Client: The target is a DUF6455 domain-containing protein from Rhodobacterales.

Target sequence: MPRLGQIMTHFRLVQQMGKTTGTDVVAAHRKGYLSQQDWADMIEFCRGCSWAKECPNWLSRHHAASNAPEACINQQRFAALKALQEQEMR

Starting minibinder: NLIKKFELSKEEIENMSYKEFVKWSDDKYDEMLKVPSAELREKILVTIIKNMQTFFSQYPLLLFAPDSILENDPEAVAALQAASKAALQ

The predicted pose of the binder on its target:
């Protein structure tokens, strides 16, 4: 029986959503805005997300977006990271 | 040291194909679920995520490859792994 959401799949989805919405998760981690635990939490949240099966379709239709959709369980985290990222660019 | 059994070095990761890494990661996730301590499971999960971060830092072209390619076209996957290494040099 397959488990709910493979961890590798959701690792990739979190980074893909970040790229589409202007958040660089790897850079955020390197700069200390996102702890290793916070990154793991984002992936675990994504694995439990009721919208996760539709997420790849949304990503395929959106080359770039200002924000993650409200259906994304990590939407608020992406918004917070993007705000921190923009402050650093100044 | 239980956590250490879930760690991969950069050298170990460099010698793994995508398919091998996915299998290893899935097997280790299943082992983690059998660990009774929630605190240890959390630390093990962080370790598994670190391994994935290291793998995709070495093979960035696999990060955005379609799932259908990753699941069904091993020659394309091998080509993307080789191309990732060439791009990093």
């Amino acid at each position: 029986m397959p488990r709910l959401g493979q961890i590798m799949t959701h690792f990739r989805l979190v980074q893909q959503m970040g790229k589409t919405t202007g958040t660089d998760v790897v850079a955020a981690h390197r700069k200390g805005y996102l702890s290793q635990q916070d990154w793991a939490d984002m992936i675990e949240f994504c694995r439990g997300c009721s919208w996760a099966k539709e997420c790849p379709n949304w990503l395929s239709r959106h080359h770039a977006a200002s924000n993650a959709p409200e259906a994304c369980i990590n939407q608020q985290r992406f918004a917070a990271l993007k705000a921190l990222q923009e402050q650093e660019m100044r | 040291n239980l956590i250490k059994k879930f760690e991969l070095s950069k050298e170990e990761i460099e010698n793994m194909s995508y398919k091998e890494f996915v299998k290893w990661s899935d097997d280790k996730y299943d082992e983690m679920l059998k660990v009774p301590s929630a605190e240890l499971r959390e630390k093990i999960l962080v370790t598994i995520i670190k391994n994935m971060q290291t793998f995709f830092s070495q093979y960035p072209l696999l990060l955005f490859a379609p799932d259908s390619i990753l699941e069904n076209d091993p020659e394309a996957v091998a080509a993307l792994q080789a191309a990732s290494k060439a791009a990093l040099q």

Consultant: Every structure and binding outcome here is predicted, not measured.

Client: In the first round, binder F56 rests against target M8, F11 and R12. Should F56P be avoided?

Consultant: Yes, predicted binding drops sharply, and no reliable bound arrangement emerges. Proline probably disrupts helix 4 while removing the aromatic ring. The starting design remains the current lead.

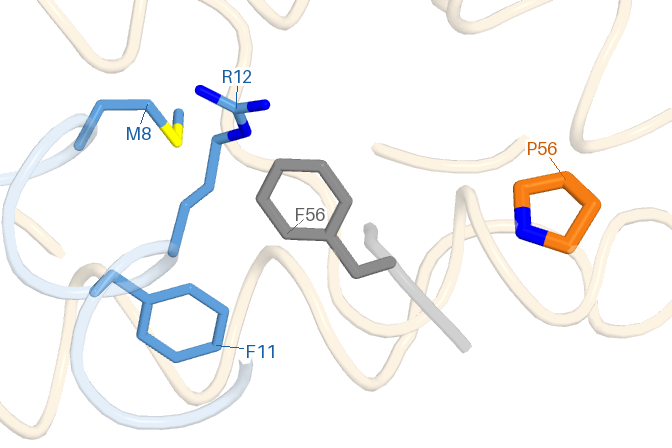
F56P, overlaid on the earlier pose, with the old side chain gray, the new one orange, and target M8, F11 and R12 blue. In every panel, a dashed line is a polar contact in that particular model; only those that persist from model to model count as bonds in the text.

Client: Binder I49 touches target I7, F11, A40 and I43; M52 touches I7, M8 and F11; loop residue D73 has no lasting contact. How do I49V, M52I and D73N together look for binding?

Consultant: Promising: predicted binding improves greatly, and all three carry forward. V49 loses target I7, I52 keeps the same partners, and binder F55 gains M8. The branched side chains may fit this hydrophobic patch better, though no substitution earns individual credit.

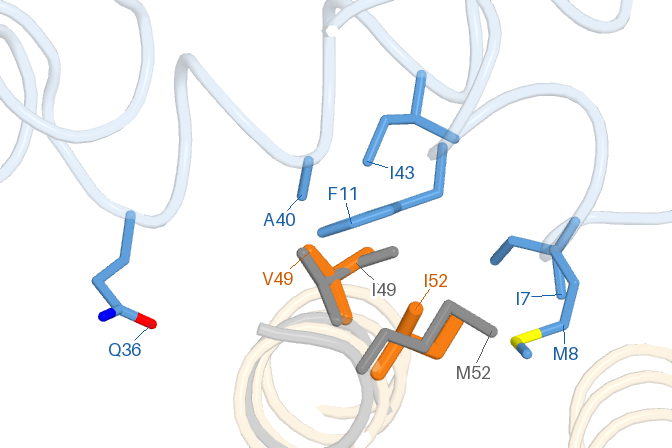
I49V and M52I beside target I7, M8, F11, A40 and I43.

Client: Binder F56, L70 and the A65 backbone all meet target R12. Do F56M, A65E and L70Y render the binder less effective?

Consultant: Yes, it is predicted to bind less well than the current lead. M56 and E65 retain their contacts, but Y70 leaves R12 and binder L63 trades target F11 for Q16 and K19. Looser packing may contribute.

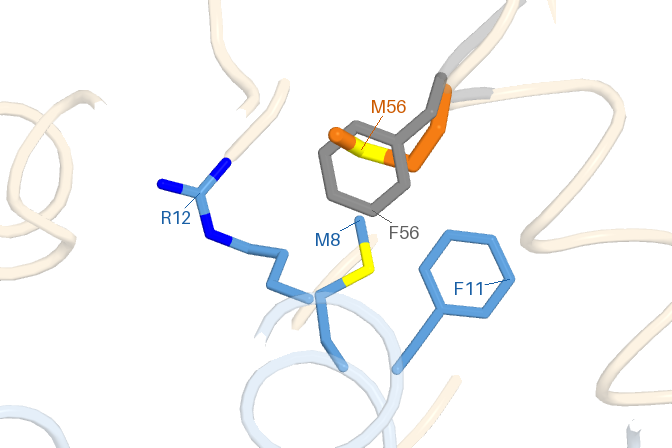
F56M beside target M8, F11 and R12.

Client: Binder loop residue L63 shares target F11 and R12 with F56 and also touches Q15. What is your best estimate for F56H with L63F?

Consultant: Binding weakens greatly, by this estimate. H56 hydrogen-bonds to target Q15 but leaves M8 and R12. F63 reaches M8 but loses its backbone bonds to R12 and Q16, suggesting a dislodged loop.

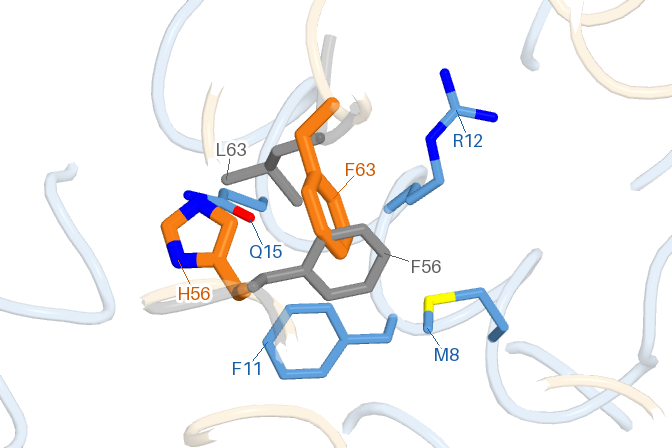
F56H and L63F beside target M8, F11, R12 and Q15.

Client: Binder F64 lies against target Q16 and K19, and L70 against R12. Evaluate F64V with L70D.

Consultant: It probably underperforms the current lead. V64 only grazes R12, D70 has no stable contact, and binder D67 loses its salt bridge to R12. Removing two large nonpolar side chains may loosen this region.

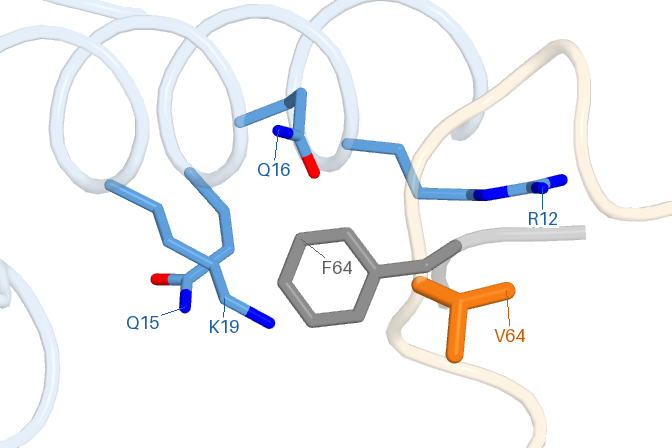
F64V beside target R12, Q15, Q16 and K19.

Client: Binder V49 nestles among target F11, A40 and I43, while L70 meets R12. Is the effect of V49Y with L70Q on affinity positive, negative or null?

Consultant: Strongly negative, as modelled. Q70 keeps R12, while Y49 leaves F11 and hydrogen-bonds to target E44, which loses its bond to binder Y29. Tyrosine's bulk may shift the helices, though its effect is not isolated.

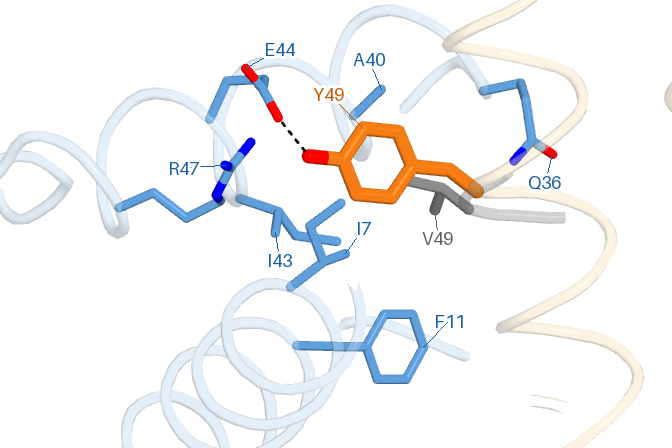
V49Y beside target I7, F11, A40, I43 and E44.

Client: Binder K50 touches target Q36, Q53 touches F11 and W39, and the L62 backbone bonds to R12. Should the combination K50R, Q53S and L62I be avoided?

Consultant: Yes, computed binding drops steeply. R50 scarcely reaches Q36, although S53 hydrogen-bonds to W39 and I62 keeps the backbone bond. The contacts do not explain so large a loss.

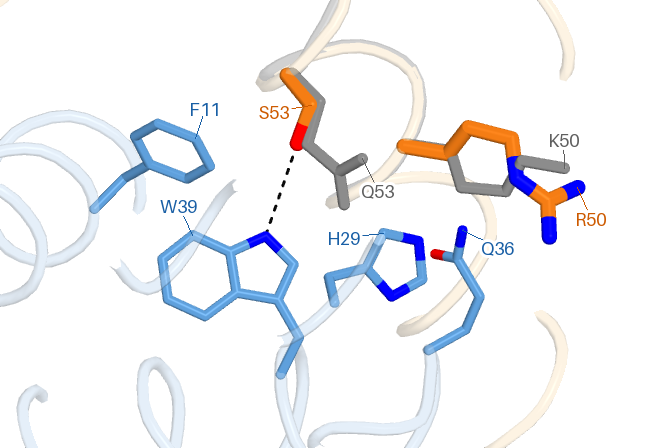
K50R and Q53S beside target F11, Q36 and W39.

Client: Binder Y29, in helix 3, touches target I7 and hydrogen-bonds to E44 and R47. How does Y29T look?

Consultant: Unremarkable, with predicted binding about unchanged, so the current lead keeps tyrosine. T29 loses both hydrogen bonds but still touches I7 and R47, suggesting those bonds are dispensable.

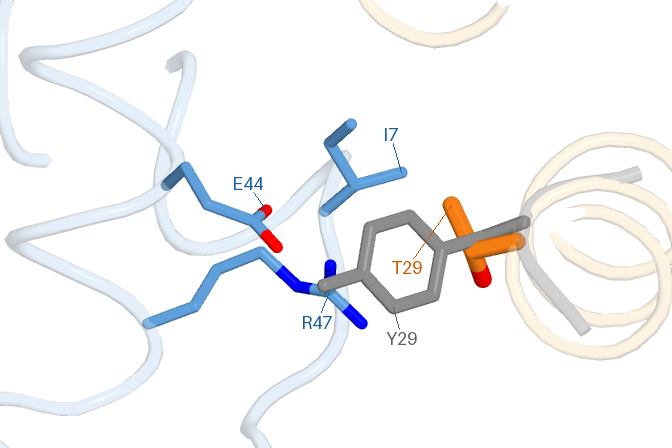
Y29T beside target I7, E44 and R47.

Client: Binder F21, in helix 3, touches target M8; A87, in helix 6, has no lasting contact. Do F21M and A87L make the binder less effective?

Consultant: No, more effective by prediction, and both join the current lead. M21 still meets M8, and L87 gains no steady partner. Flexible methionine may fit better, but the contacts cannot assign the gain.

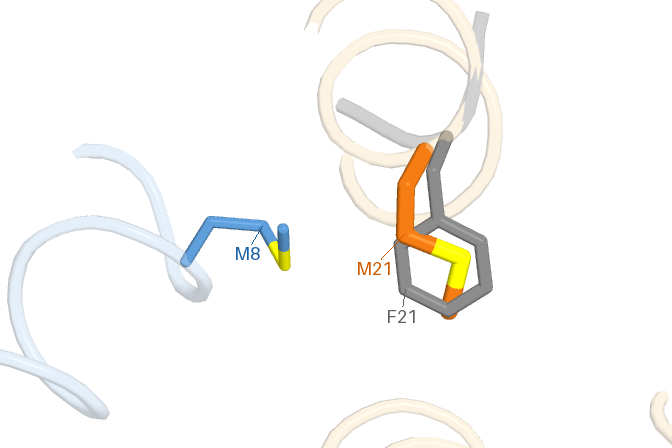
F21M beside target M8.

Client: Binder V46 sits against target Q36 and Q37. Would you estimate that V46Y strengthens, weakens or preserves binding?

Consultant: Weakens it greatly, by this estimate. Y46 adds contact with target A40 and a backbone hydrogen bond to Q36, yet its ring may be too bulky between these helices.

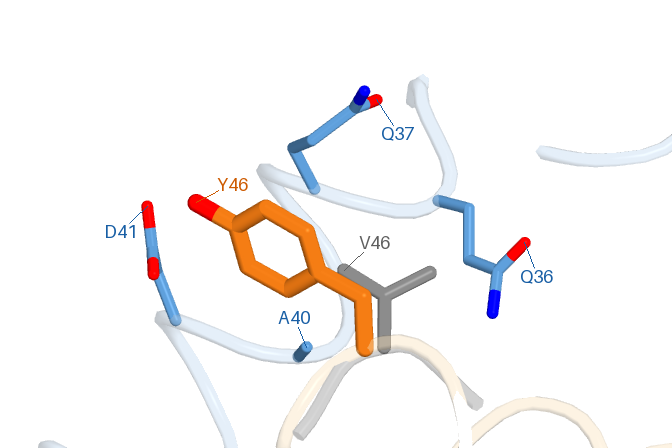
V46Y beside target Q36, Q37, A40 and D41.

Client: Binder I52 contacts target I7, M8 and F11. Evaluate I52W against the current lead.

Consultant: It is expected to underperform badly. W52 loses F11, and binder M21 and Y29 lose target M8 and E44, respectively. The large indole probably wedges the surfaces apart.

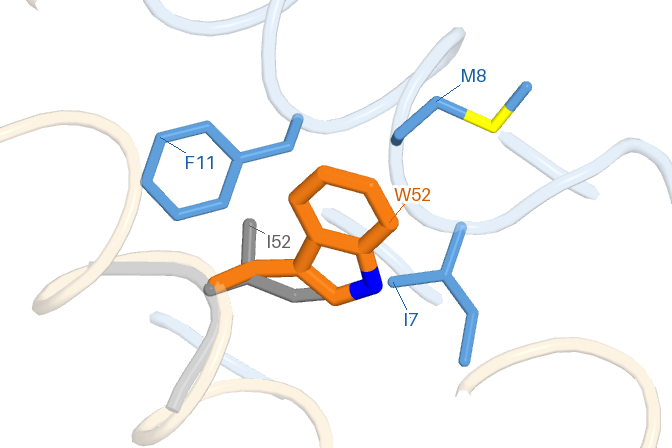
I52W beside target I7, M8 and F11.

Client: Binder K50 leans on target Q36. Is the effect of K50S on affinity positive, negative or null?

Consultant: Positive, as predicted, so S50 carries forward. It hydrogen-bonds to Q36, and binder F64 gains target Q15, though some other contacts lapse. A short hydroxyl side chain may suit the Q36 amide better than long, charged lysine.

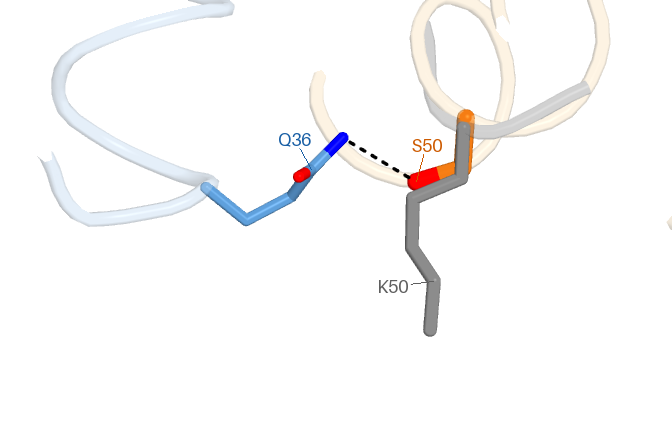
K50S beside target Q36.

Client: Binder V46 meets target Q36 and Q37, and F64 now spans Q15, Q16 and K19. Should V46F with F64R be avoided?

Consultant: Yes, predicted binding falls sharply. F46 adds target A40, while R64 retains only Q16. Crowding at 46 or positive charge near K19 could be responsible.

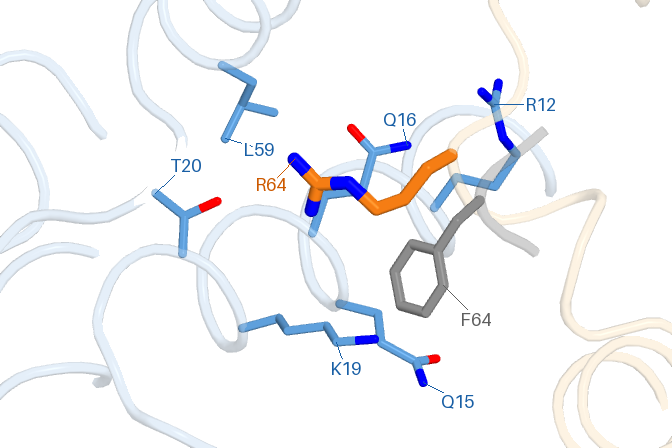
F64R beside target Q15, Q16 and K19.

Client: Binder Y29 still touches target I7 and bonds to E44 and R47. How does Y29F look this round?

Consultant: Poor; modelled binding deteriorates greatly. F29 touches all three without hydrogen bonds. Threonine lost those bonds harmlessly in an earlier lead, so their loss alone is no explanation. Perhaps a large ring beside charged residues needs its hydroxyl.

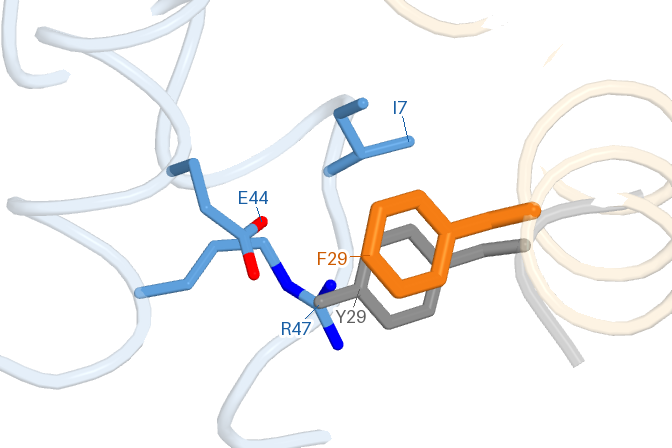
Y29F beside target I7, E44 and R47.

Client: Binder L45 touches target A40 and E44, while I52 and F56 share M8 and F11. Do L45Y, I52M and F56Q render the binder less effective?

Consultant: Yes, far less, by prediction. Y45 hydrogen-bonds to E44, which binder Y29 loses. M52 keeps its partners, but Q56 retains only F11. Reduced hydrophobic cover is one plausible cause.

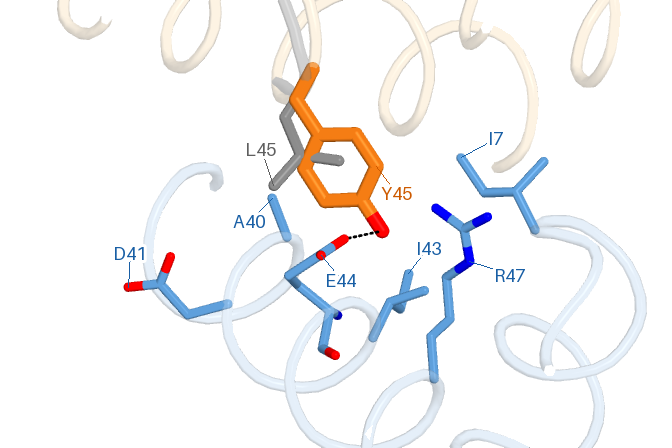
L45Y beside target I7, A40 and E44.

Client: Besides target M8 and F11, binder I52 reaches I7 and F56 reaches R12. What is your estimate for I52V with F56N?

Consultant: Much weaker binding is predicted. V52 loses I7 and N56 touches only F11, so the smaller side chains probably leave the patch underfilled.

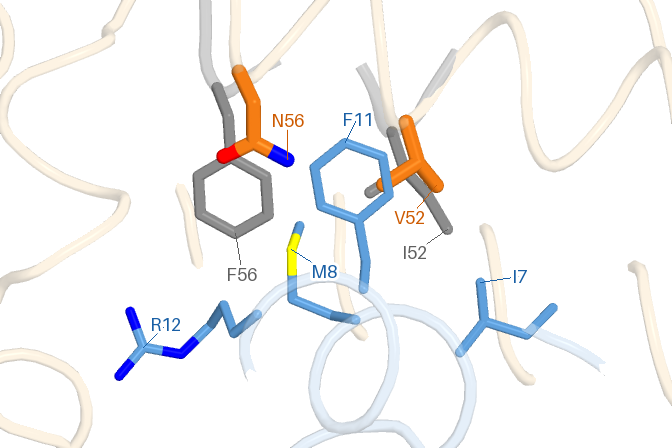
I52V and F56N beside target I7, M8, F11 and R12.

Client: Which design ranks best overall?

Consultant: The one carrying F21M, I49V, K50S, M52I, D73N and A87L. Its predicted binding is far better than the start's, and its interface is modelled with confidence.

Final sequence: NLIKKFELSKEEIENMSYKEMVKWSDDKYDEMLKVPSAELREKILVTIVSNIQTFFSQYPLLLFAPDSILENNPEAVAALQAASKALLQ

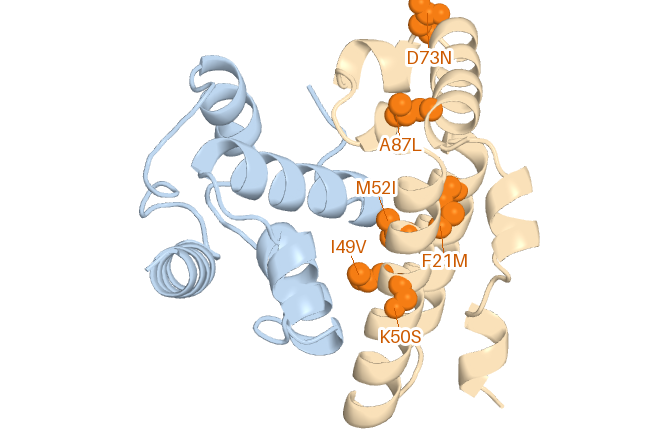
The final complex, with the target pale blue, the binder pale orange and side chains differing from the start as orange spheres.

Client: What does this target want from a binder?

Consultant: The predictions favor snug hydrophobic packing from binder helix 4 onto target I7, M8, F11, A40 and I43. That means compact, branched residues at 49 and 52, leucine at 45 and phenylalanine at 56, with helix 3's M21 also covering M8. Every variant replacing F56 fares worse, although only proline appears alone. Near target Q36, they favor small residues: valine at 46 and hydrogen-bonding serine at 50.

They also favor surrounding target R12 with backbone bonds from binder 62, 63 and 65, the D67 salt bridge and nonpolar L70, with L63 and F64 covering the adjoining surface, though this evidence comes from combined substitutions. Binder 29 accepts tyrosine or threonine.

They disfavor phenylalanine at 29, proline or polar residues at 56, and aromatic bulk at 46, 52 and probably 49. An added contact or hydrogen bond does not by itself mean better predicted binding.